# Substitutions in a minibinder against a Pseudonocardia anti-anti-sigma factor

Target sequence: MPESSRLPDPGRPSGRGVRLRVTHLHPRPDVAVVAPVGEMDSVGAPAVADRVRELVGCCECLVLDMRRVTFLDAGGIHALLDGARAARAVTTRLLVVGLDPAFHRVLRICGVESELTLTGVADGERAAGVPLPAPDDDLPDTDPPETDLPETKRPDTDRPVAGA

Starting binder, 68 residues: SLKDSFFSLLAFAVLYFKKNKKSKKSFEDLKKKLIEKFQDISASNKDFKIHEEDVTEFIDDLFEEASQ

This is the structural model for those sequences.
């Protein structure tokens, strides 16, 4: 089939590089925490799915800490669903914790909310029996951004309809 | 797929409003684009189960939150 149906992405299409970092830790031997940082799209999201798949066989509960995920598209949604299926296959609990409410609503509209266990931070900590690390983003100042050149252009992607 | 295109456009709308606390005109332009894309998908895919009112409510909620 032709690939002409590719998503027309006029914004900041970061198809050139991965804008996602994935860390993980084991606060207890039976609990893993995976913390992606950045954009979960078709480029970055497979790393999350791979990490989840690696860990579900080794723990009873896996927390996917989504507090620092800034973008979640169809690729990211597929990675979440793949992770959930992998966890169910081996009876590991997968908790998706701290996802931005706006993206939570995207999951609901997409009809996939019920396939995931979505919690806030406090409920996720209780369910996993471990505290979660404080994310850098709780403080709006992550140090590197202020060292970027202070460009006068808006943070808009190129040529949105904003100027009409 | 067309569904994936639509889901990614929803995600773009979230990002756009989080970064751009812009005028009501910018909101109306994006809302119109999303509805047009939704209608194109619905016309082309008869197993598309998303209702237009869910999309419009989502967009209106995004705008309301961005205006606070």
């Amino acid at each position: 089939m032709p690939e002409s149906s590719r998503l027309p992405d006029p914004g900041r299409p970061s198809g050139r590089g991965v804008r996602l970092r994935v860390t993980h830790l084991h606060p207890r031997p039976d609990v893993a925490v995976v913390a992606p940082v950045g954009e979960m799209d078709s480029v970055g999201a497979p790393a999350v799915a791979d990490r989840v798949r690696e860990l579900v066989g080794c723990c009873e509960c896996l927390v996917l800490d989504m507090r620092r995920v800034t973008f979640l598209d169809a690729g990211g949604i597929h990675a979440l669903l793949d992770g959930a299926r992998a966890a169910r296959a081996v009876t590991t609990r997968l908790l998706v914790v701290g996802l931005d409410p706006a993206f939570h609503r995207v999951l609901r509209i997409c009809g996939v909310e019920s396939e995931l266990t979505l919690t806030g931070v406090a409920d996720g900590e209780r369910a996993a029996g471990v505290p979660l690390p404080a994310p850098d983003d709780d403080l709006p100042d992550t140090d590197p951004p202020e060292t970027d050149l202070p460009e006068t252009k808006r943070p808009d992607t190129d040529r949105p309809v904003a100027g009409a | 797929s067309l569904k994936d295109s639509f889901f990614s456009l929803l995600a773009f709308a979230v990002l756009y409003f989080k970064k751009n606390k812009k005028s009501k005109k910018s909101f109306e332009d994006l809302k119109k684009k999303l509805i047009e894309k939704f209608q194109d998908i619905s016309a082309s895919n008869k197993d598309f189960k998303i209702h237009e009112e869910d999309v419009t409510e989502f967009i209106d909620d995004l705008f309301e939150e961005a205006s606070q």

The site on the anti-anti-sigma factor was a hydrophobic surface (F71, A74, A102, F103, V106, I109 and C110) accompanied by polar D73, H78, D100 and R105. The binder covered it with F7, L10, A11, V14 and L15 from helix 1, I50 from a loop and F58 from helix 3. Salt bridges joined binder K18 to target D100, and binder D61 and E65 to target R105.

Every structure and binding outcome here came from prediction, not measurement. Each variant was made from, and compared with, the best binder so far, called the parent.

## D54Q and F58I

This pair in helix 3 was computed to be unfavorable. F58 had rested against target R105, V106 and I109, while D54 only grazed I109. The variant could not be placed reliably. Loss of the broad aromatic ring was a plausible cause, although neither substitution was tested alone.

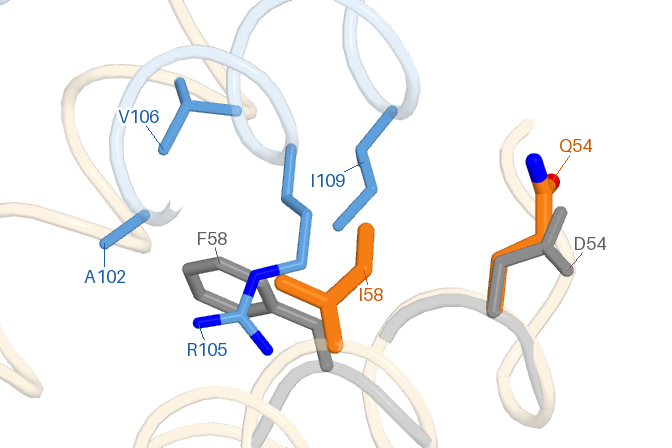
F58I and D54Q beside target A102, R105, V106 and I109, with old side chains in gray, new ones in orange and target residues in blue. Each close-up shows one of several predicted models, with close polar atoms joined by dashes; a bond that most other predictions lack is treated as absent in the text.

## K18Y

K18Y, in helix 1, was computed to be unfavorable. The lysine had paired with target D100, a salt bridge that neutral tyrosine cannot form. No dependable binding arrangement emerged.

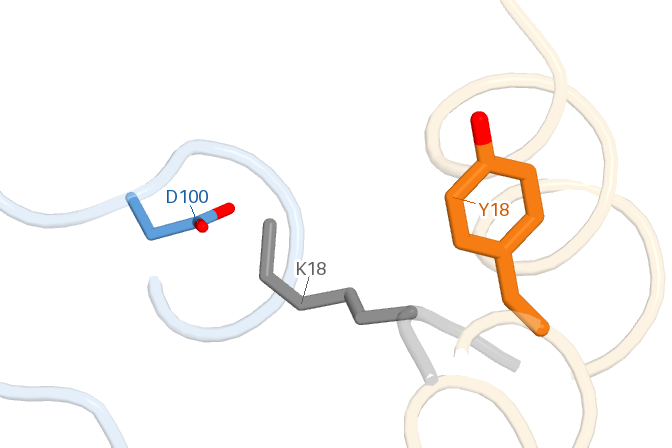
K18Y beside target D100.

## K18R

Arginine at position 18 was computed to be strongly favorable, and this variant became the parent. The salt bridge to target D100 persisted, while the binder shifted and its E65 lost the bridge to target R105. Arginine's guanidinium group can donate two hydrogen bonds to a carboxylate, which may have suited D100 better than lysine's amine.

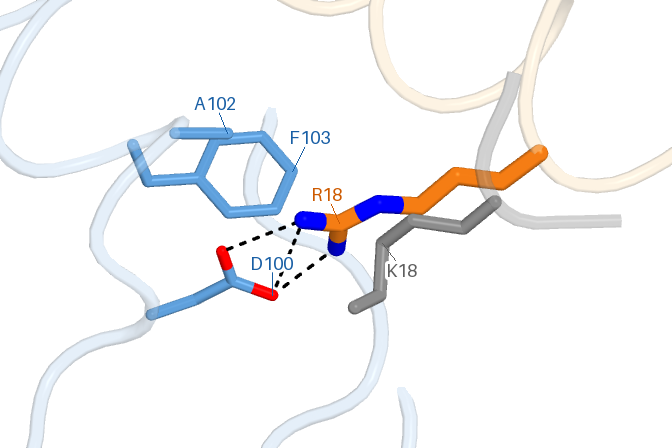
K18R with target D100, A102 and F103.

## D54A and F58Y

Together, D54A and F58Y were computed to be strongly unfavorable. F58 had lain against target A102, R105, V106 and I109, with D54 at the edge of I109. The variant had no well-defined placement. Burying a hydroxyl may have been costly, but D54A could also have contributed.

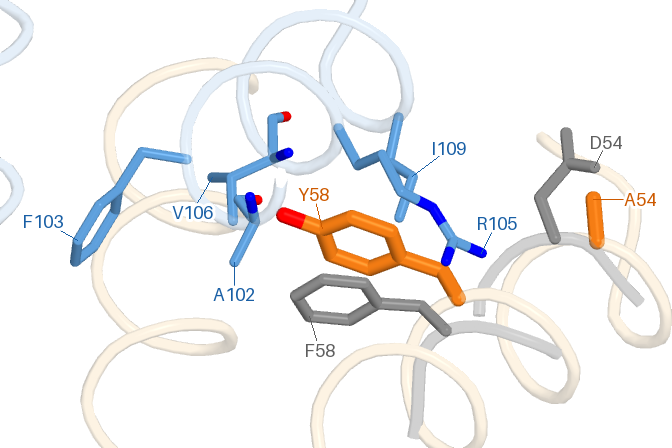
F58Y and D54A near target A102, F103, R105, V106 and I109.

## D61W

D61W, in helix 3, was computed to be about neutral and was not kept. The salt bridge to target R105 gave way to tryptophan packing against target P101, A102 and R105 as the binder moved. The new packing may have offset the lost charge pair.

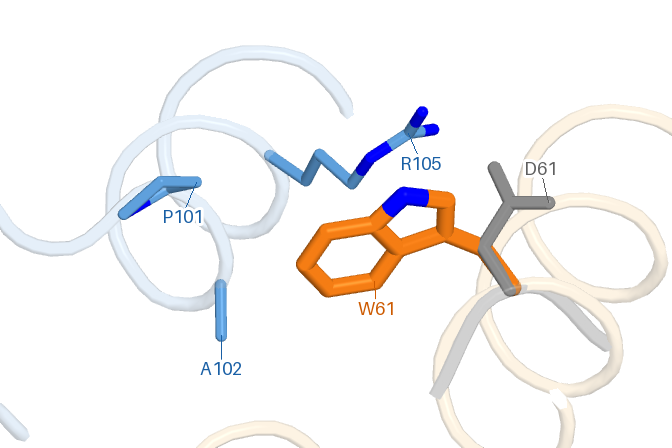
D61W with target P101, A102 and R105.

## V14L and I50A

The variant carrying V14L and I50A was computed to be markedly unfavorable. V14 had sat against target A102 and F103, and I50 against target I109. With no reliable complex to inspect, crowding at binder position 14 and lost packing at position 50 both remained possible.

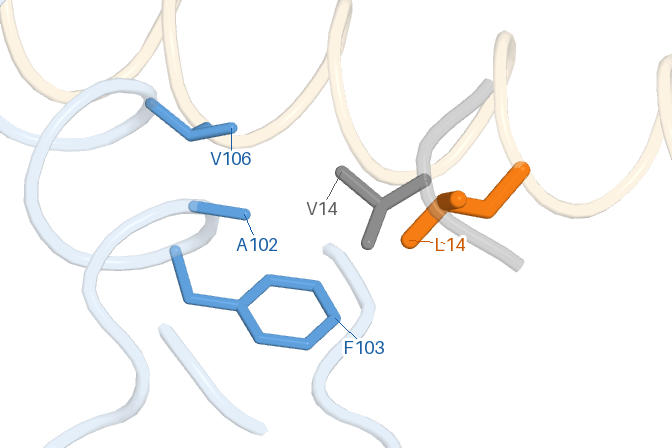
V14L near target A102, F103 and V106.

## D4E and I50V

These two substitutions were computed to be unfavorable. In helix 1, D4 had hydrogen-bonded to target H78, whereas the longer E4 leaned on target A74 in a repositioned complex. V50 still reached target I109. Either the lost hydrogen bond or the smaller loop side chain could have been responsible.

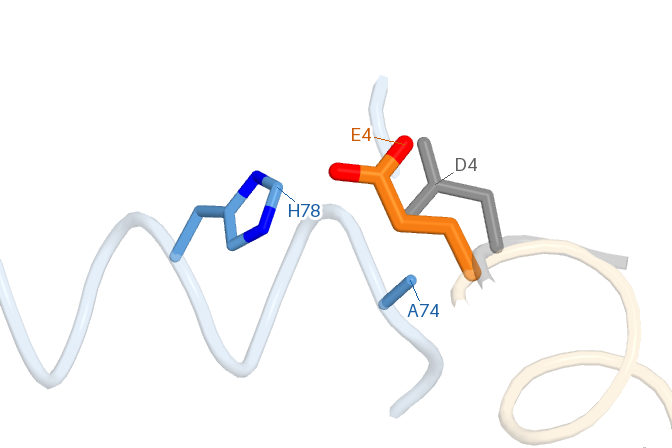
D4E with target A74 and H78.

## V14W and R18Y

Combining V14W with R18Y was computed to be strongly unfavorable, and the binder's position became uncertain. Tryptophan may have been too bulky where valine had met target A102 and F103, and tyrosine removed the charge that had paired with target D100.

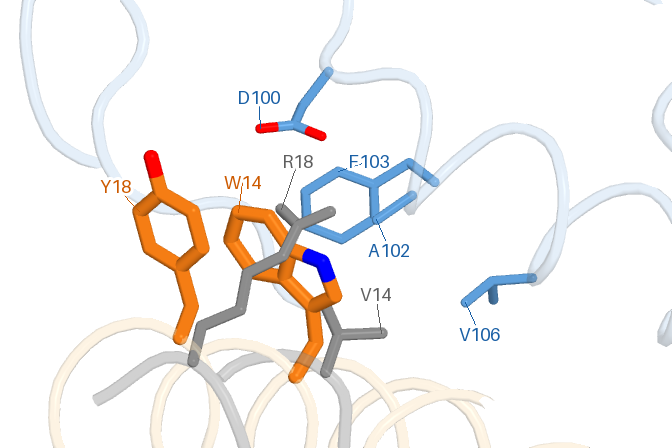
V14W and R18Y near target D100, A102, F103 and V106.

## A11E and R18Y

A11E with R18Y was computed to be highly unfavorable and gave no trustworthy complex. A11 had touched target D73, so glutamate probably brought like charges together. Its effect could not be separated from that of removing the arginine bridged to target D100.

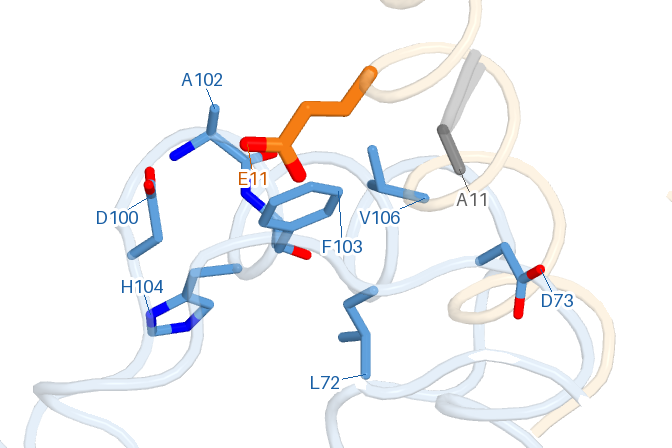
A11E with target residues including L72, D73, D100 and F103.

## F6Y and L10Y

Tyrosines at positions 6 and 10 of helix 1 were computed to be strongly unfavorable. L10 had nestled against target V106 and I109, while F6 only brushed I109. The variant could not be positioned with confidence. A larger, more polar residue at position 10 may have fitted this aliphatic patch poorly.

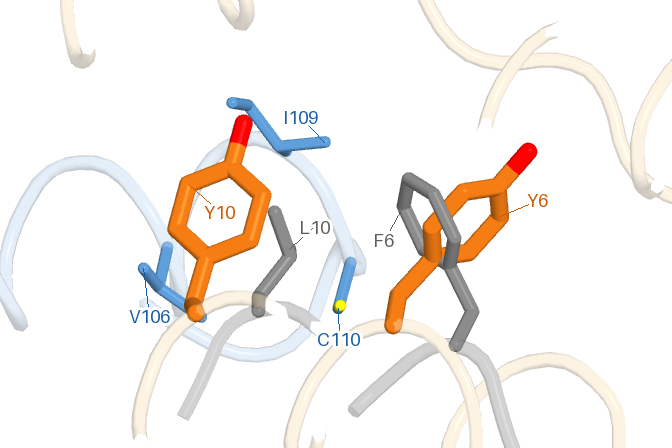
L10Y and F6Y beside target V106, I109 and C110.

## A11P and R18Y

The A11P and R18Y combination was computed to be very unfavorable. Binder A11 had contacted target D73 and R18 had bridged to target D100, but the variant's contacts could not be established. Proline may have distorted helix 1, compounding the loss of charge.

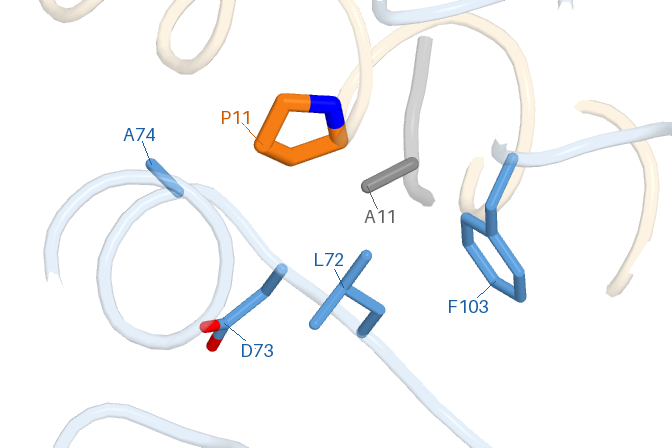
A11P near target L72, D73, A74 and F103.

## F6I and Y16F

F6I with Y16F was computed to be favorable, and both were carried forward. Position 6 exchanged a glancing contact with target I109 for one with target C110. Position 16, also in helix 1, made no consistent target contact before or after. Elsewhere, binder I50 gained packing against target C110, and binder D54 against target I109. The benefit may therefore have been indirect, and neither substitution could be credited alone.

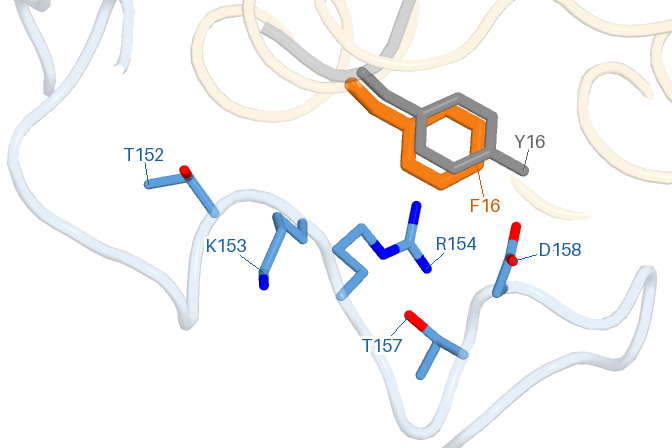
Y16F with target T152, K153, R154, T157 and D158.

## I50L

In the loop, I50L was computed to be strongly unfavorable. Isoleucine had contacted target C110, whereas leucine met target I109, and binder D54 lost its packing there. Because the two side chains are isomers, the result suggested that shape mattered here beyond hydrophobicity.

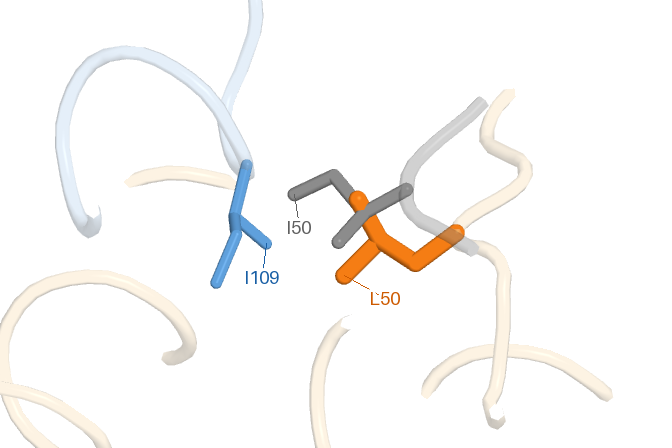
I50L beside target I109.

## K33Q and F58Y

This pair was computed to be strongly unfavorable. Position 33, in helix 2, had no lasting target contact in either form. Y58 retained the packing against target A102, R105, V106 and I109 and added a hydrogen bond to the A102 backbone, so the contacts did not explain the decline. The cost of stripping water from the hydroxyl was one possibility.

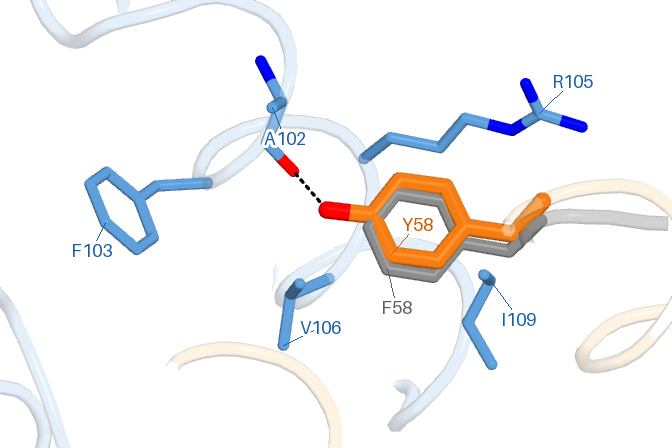
F58Y with target A102, F103, R105, V106 and I109.

## R18V and D29E

R18V together with D29E was computed to be markedly unfavorable. Valine touched target D100 but could not form the salt bridge, and position 29 in helix 2 stayed outside the interface. As the binder shifted, its A11 left target F71 and D73, and both A11 and L15 met target F103. The lost charge pair was the likelier cause.

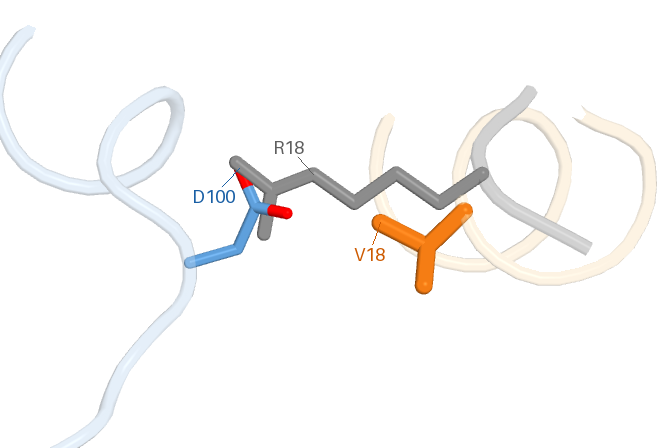
R18V beside target D100.

## L15Y

Tyrosine at position 15 was computed to make little difference, and the parent was retained. Like leucine, it lay against target F71, and it also reached target P13 in a shifted complex. The extra contact brought no clear predicted gain.

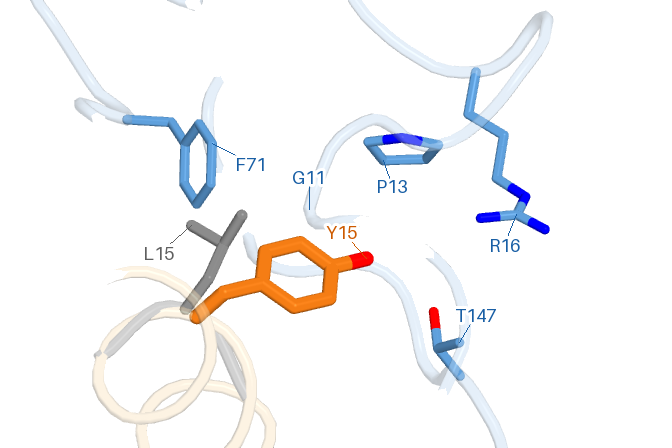
L15Y with target G11, P13, R16, F71 and T147.

## S8N and L15R

These helix 1 substitutions were computed to be favorable and entered the parent. S8 had only skimmed target D73 and A74, whereas N8 hydrogen-bonded to the A74 backbone as the binder repositioned. R15 preserved the packing against target F71 and added a salt bridge to target E39, consistent with arginine's aliphatic stem and charged tip. Either new polar interaction may have helped.

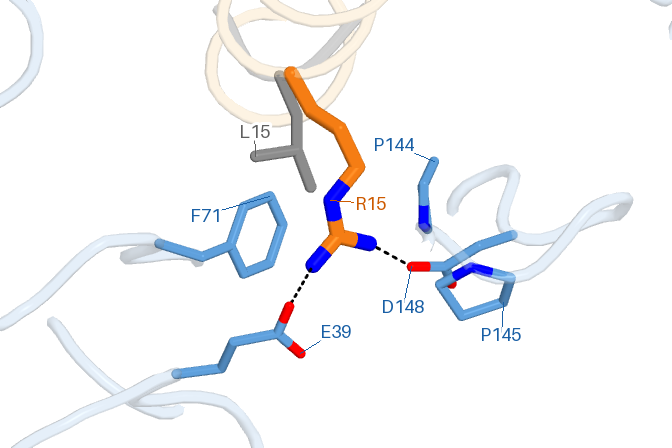
L15R with target E39, F71, P144, P145 and D148.

## K3F and F7Q

K3F with F7Q was computed to be roughly neutral and was not adopted. Near the start of helix 1, K3 had packed against target C110 and hydrogen-bonded to its backbone, while F3 made only faint contact. In the shifted complex, Q7 kept the contacts of F7 with target A74, I77 and C110, but not V112. The contacts did not explain why these losses were tolerated.

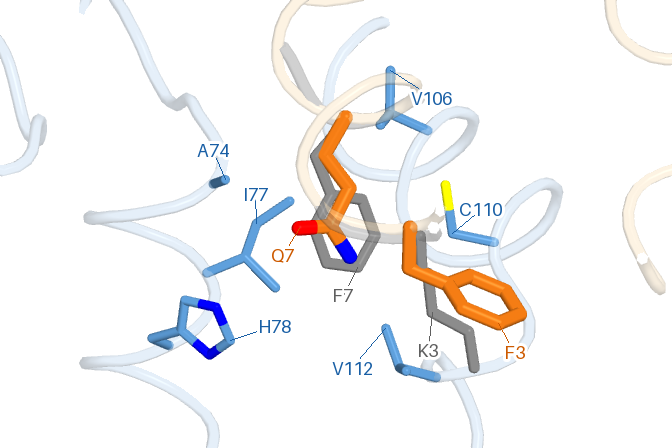
F7Q and K3F near target A74, I77, H78, V106, C110 and V112.

## Final design

The best design carried F6I, S8N, L15R, Y16F and K18R. It was computed to be far more favorable than the starting binder, with a confidently predicted interface.

Final sequence: SLKDSIFNLLAFAVRFFRKNKKSKKSFEDLKKKLIEKFQDISASNKDFKIHEEDVTEFIDDLFEEASQ

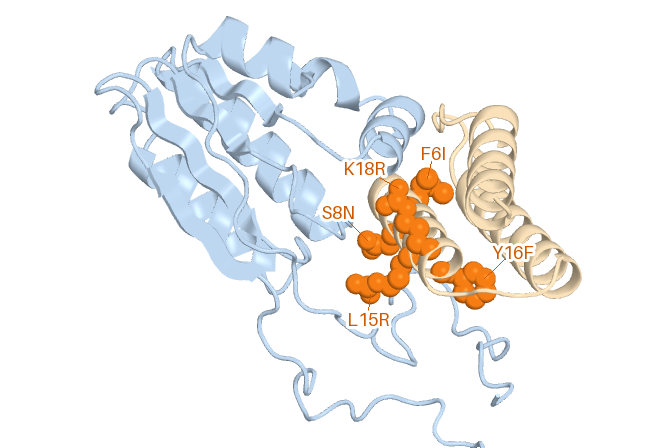
The final complex, with the target in pale blue, the binder in pale orange and the side chains that differ from the start as orange spheres.

## What the predictions favored

The predictions favored a closely fitted hydrophobic core, with binder L10, V14, I50 and F58 covering the target helix from A102 to C110, and small A11 against target F71 and D73. Around it, they favored arginine at binder position 18, facing target D100, which was the only gain traced to a single substitution. N8 and R15 were favored as a pair, engaging the target A74 backbone and target E39, respectively. I6 and F16 were also favored jointly, despite little direct contact.

The clearest changes to avoid were leucine at binder position 50 and uncharged residues at 18. Paired substitutions also argued, less directly, against larger residues at 10 and 14, glutamate or proline at 11, isoleucine or tyrosine at 58, and smaller residues at 50. Tryptophan at 61 and the K3F and F7Q pair were tolerated without predicted benefit.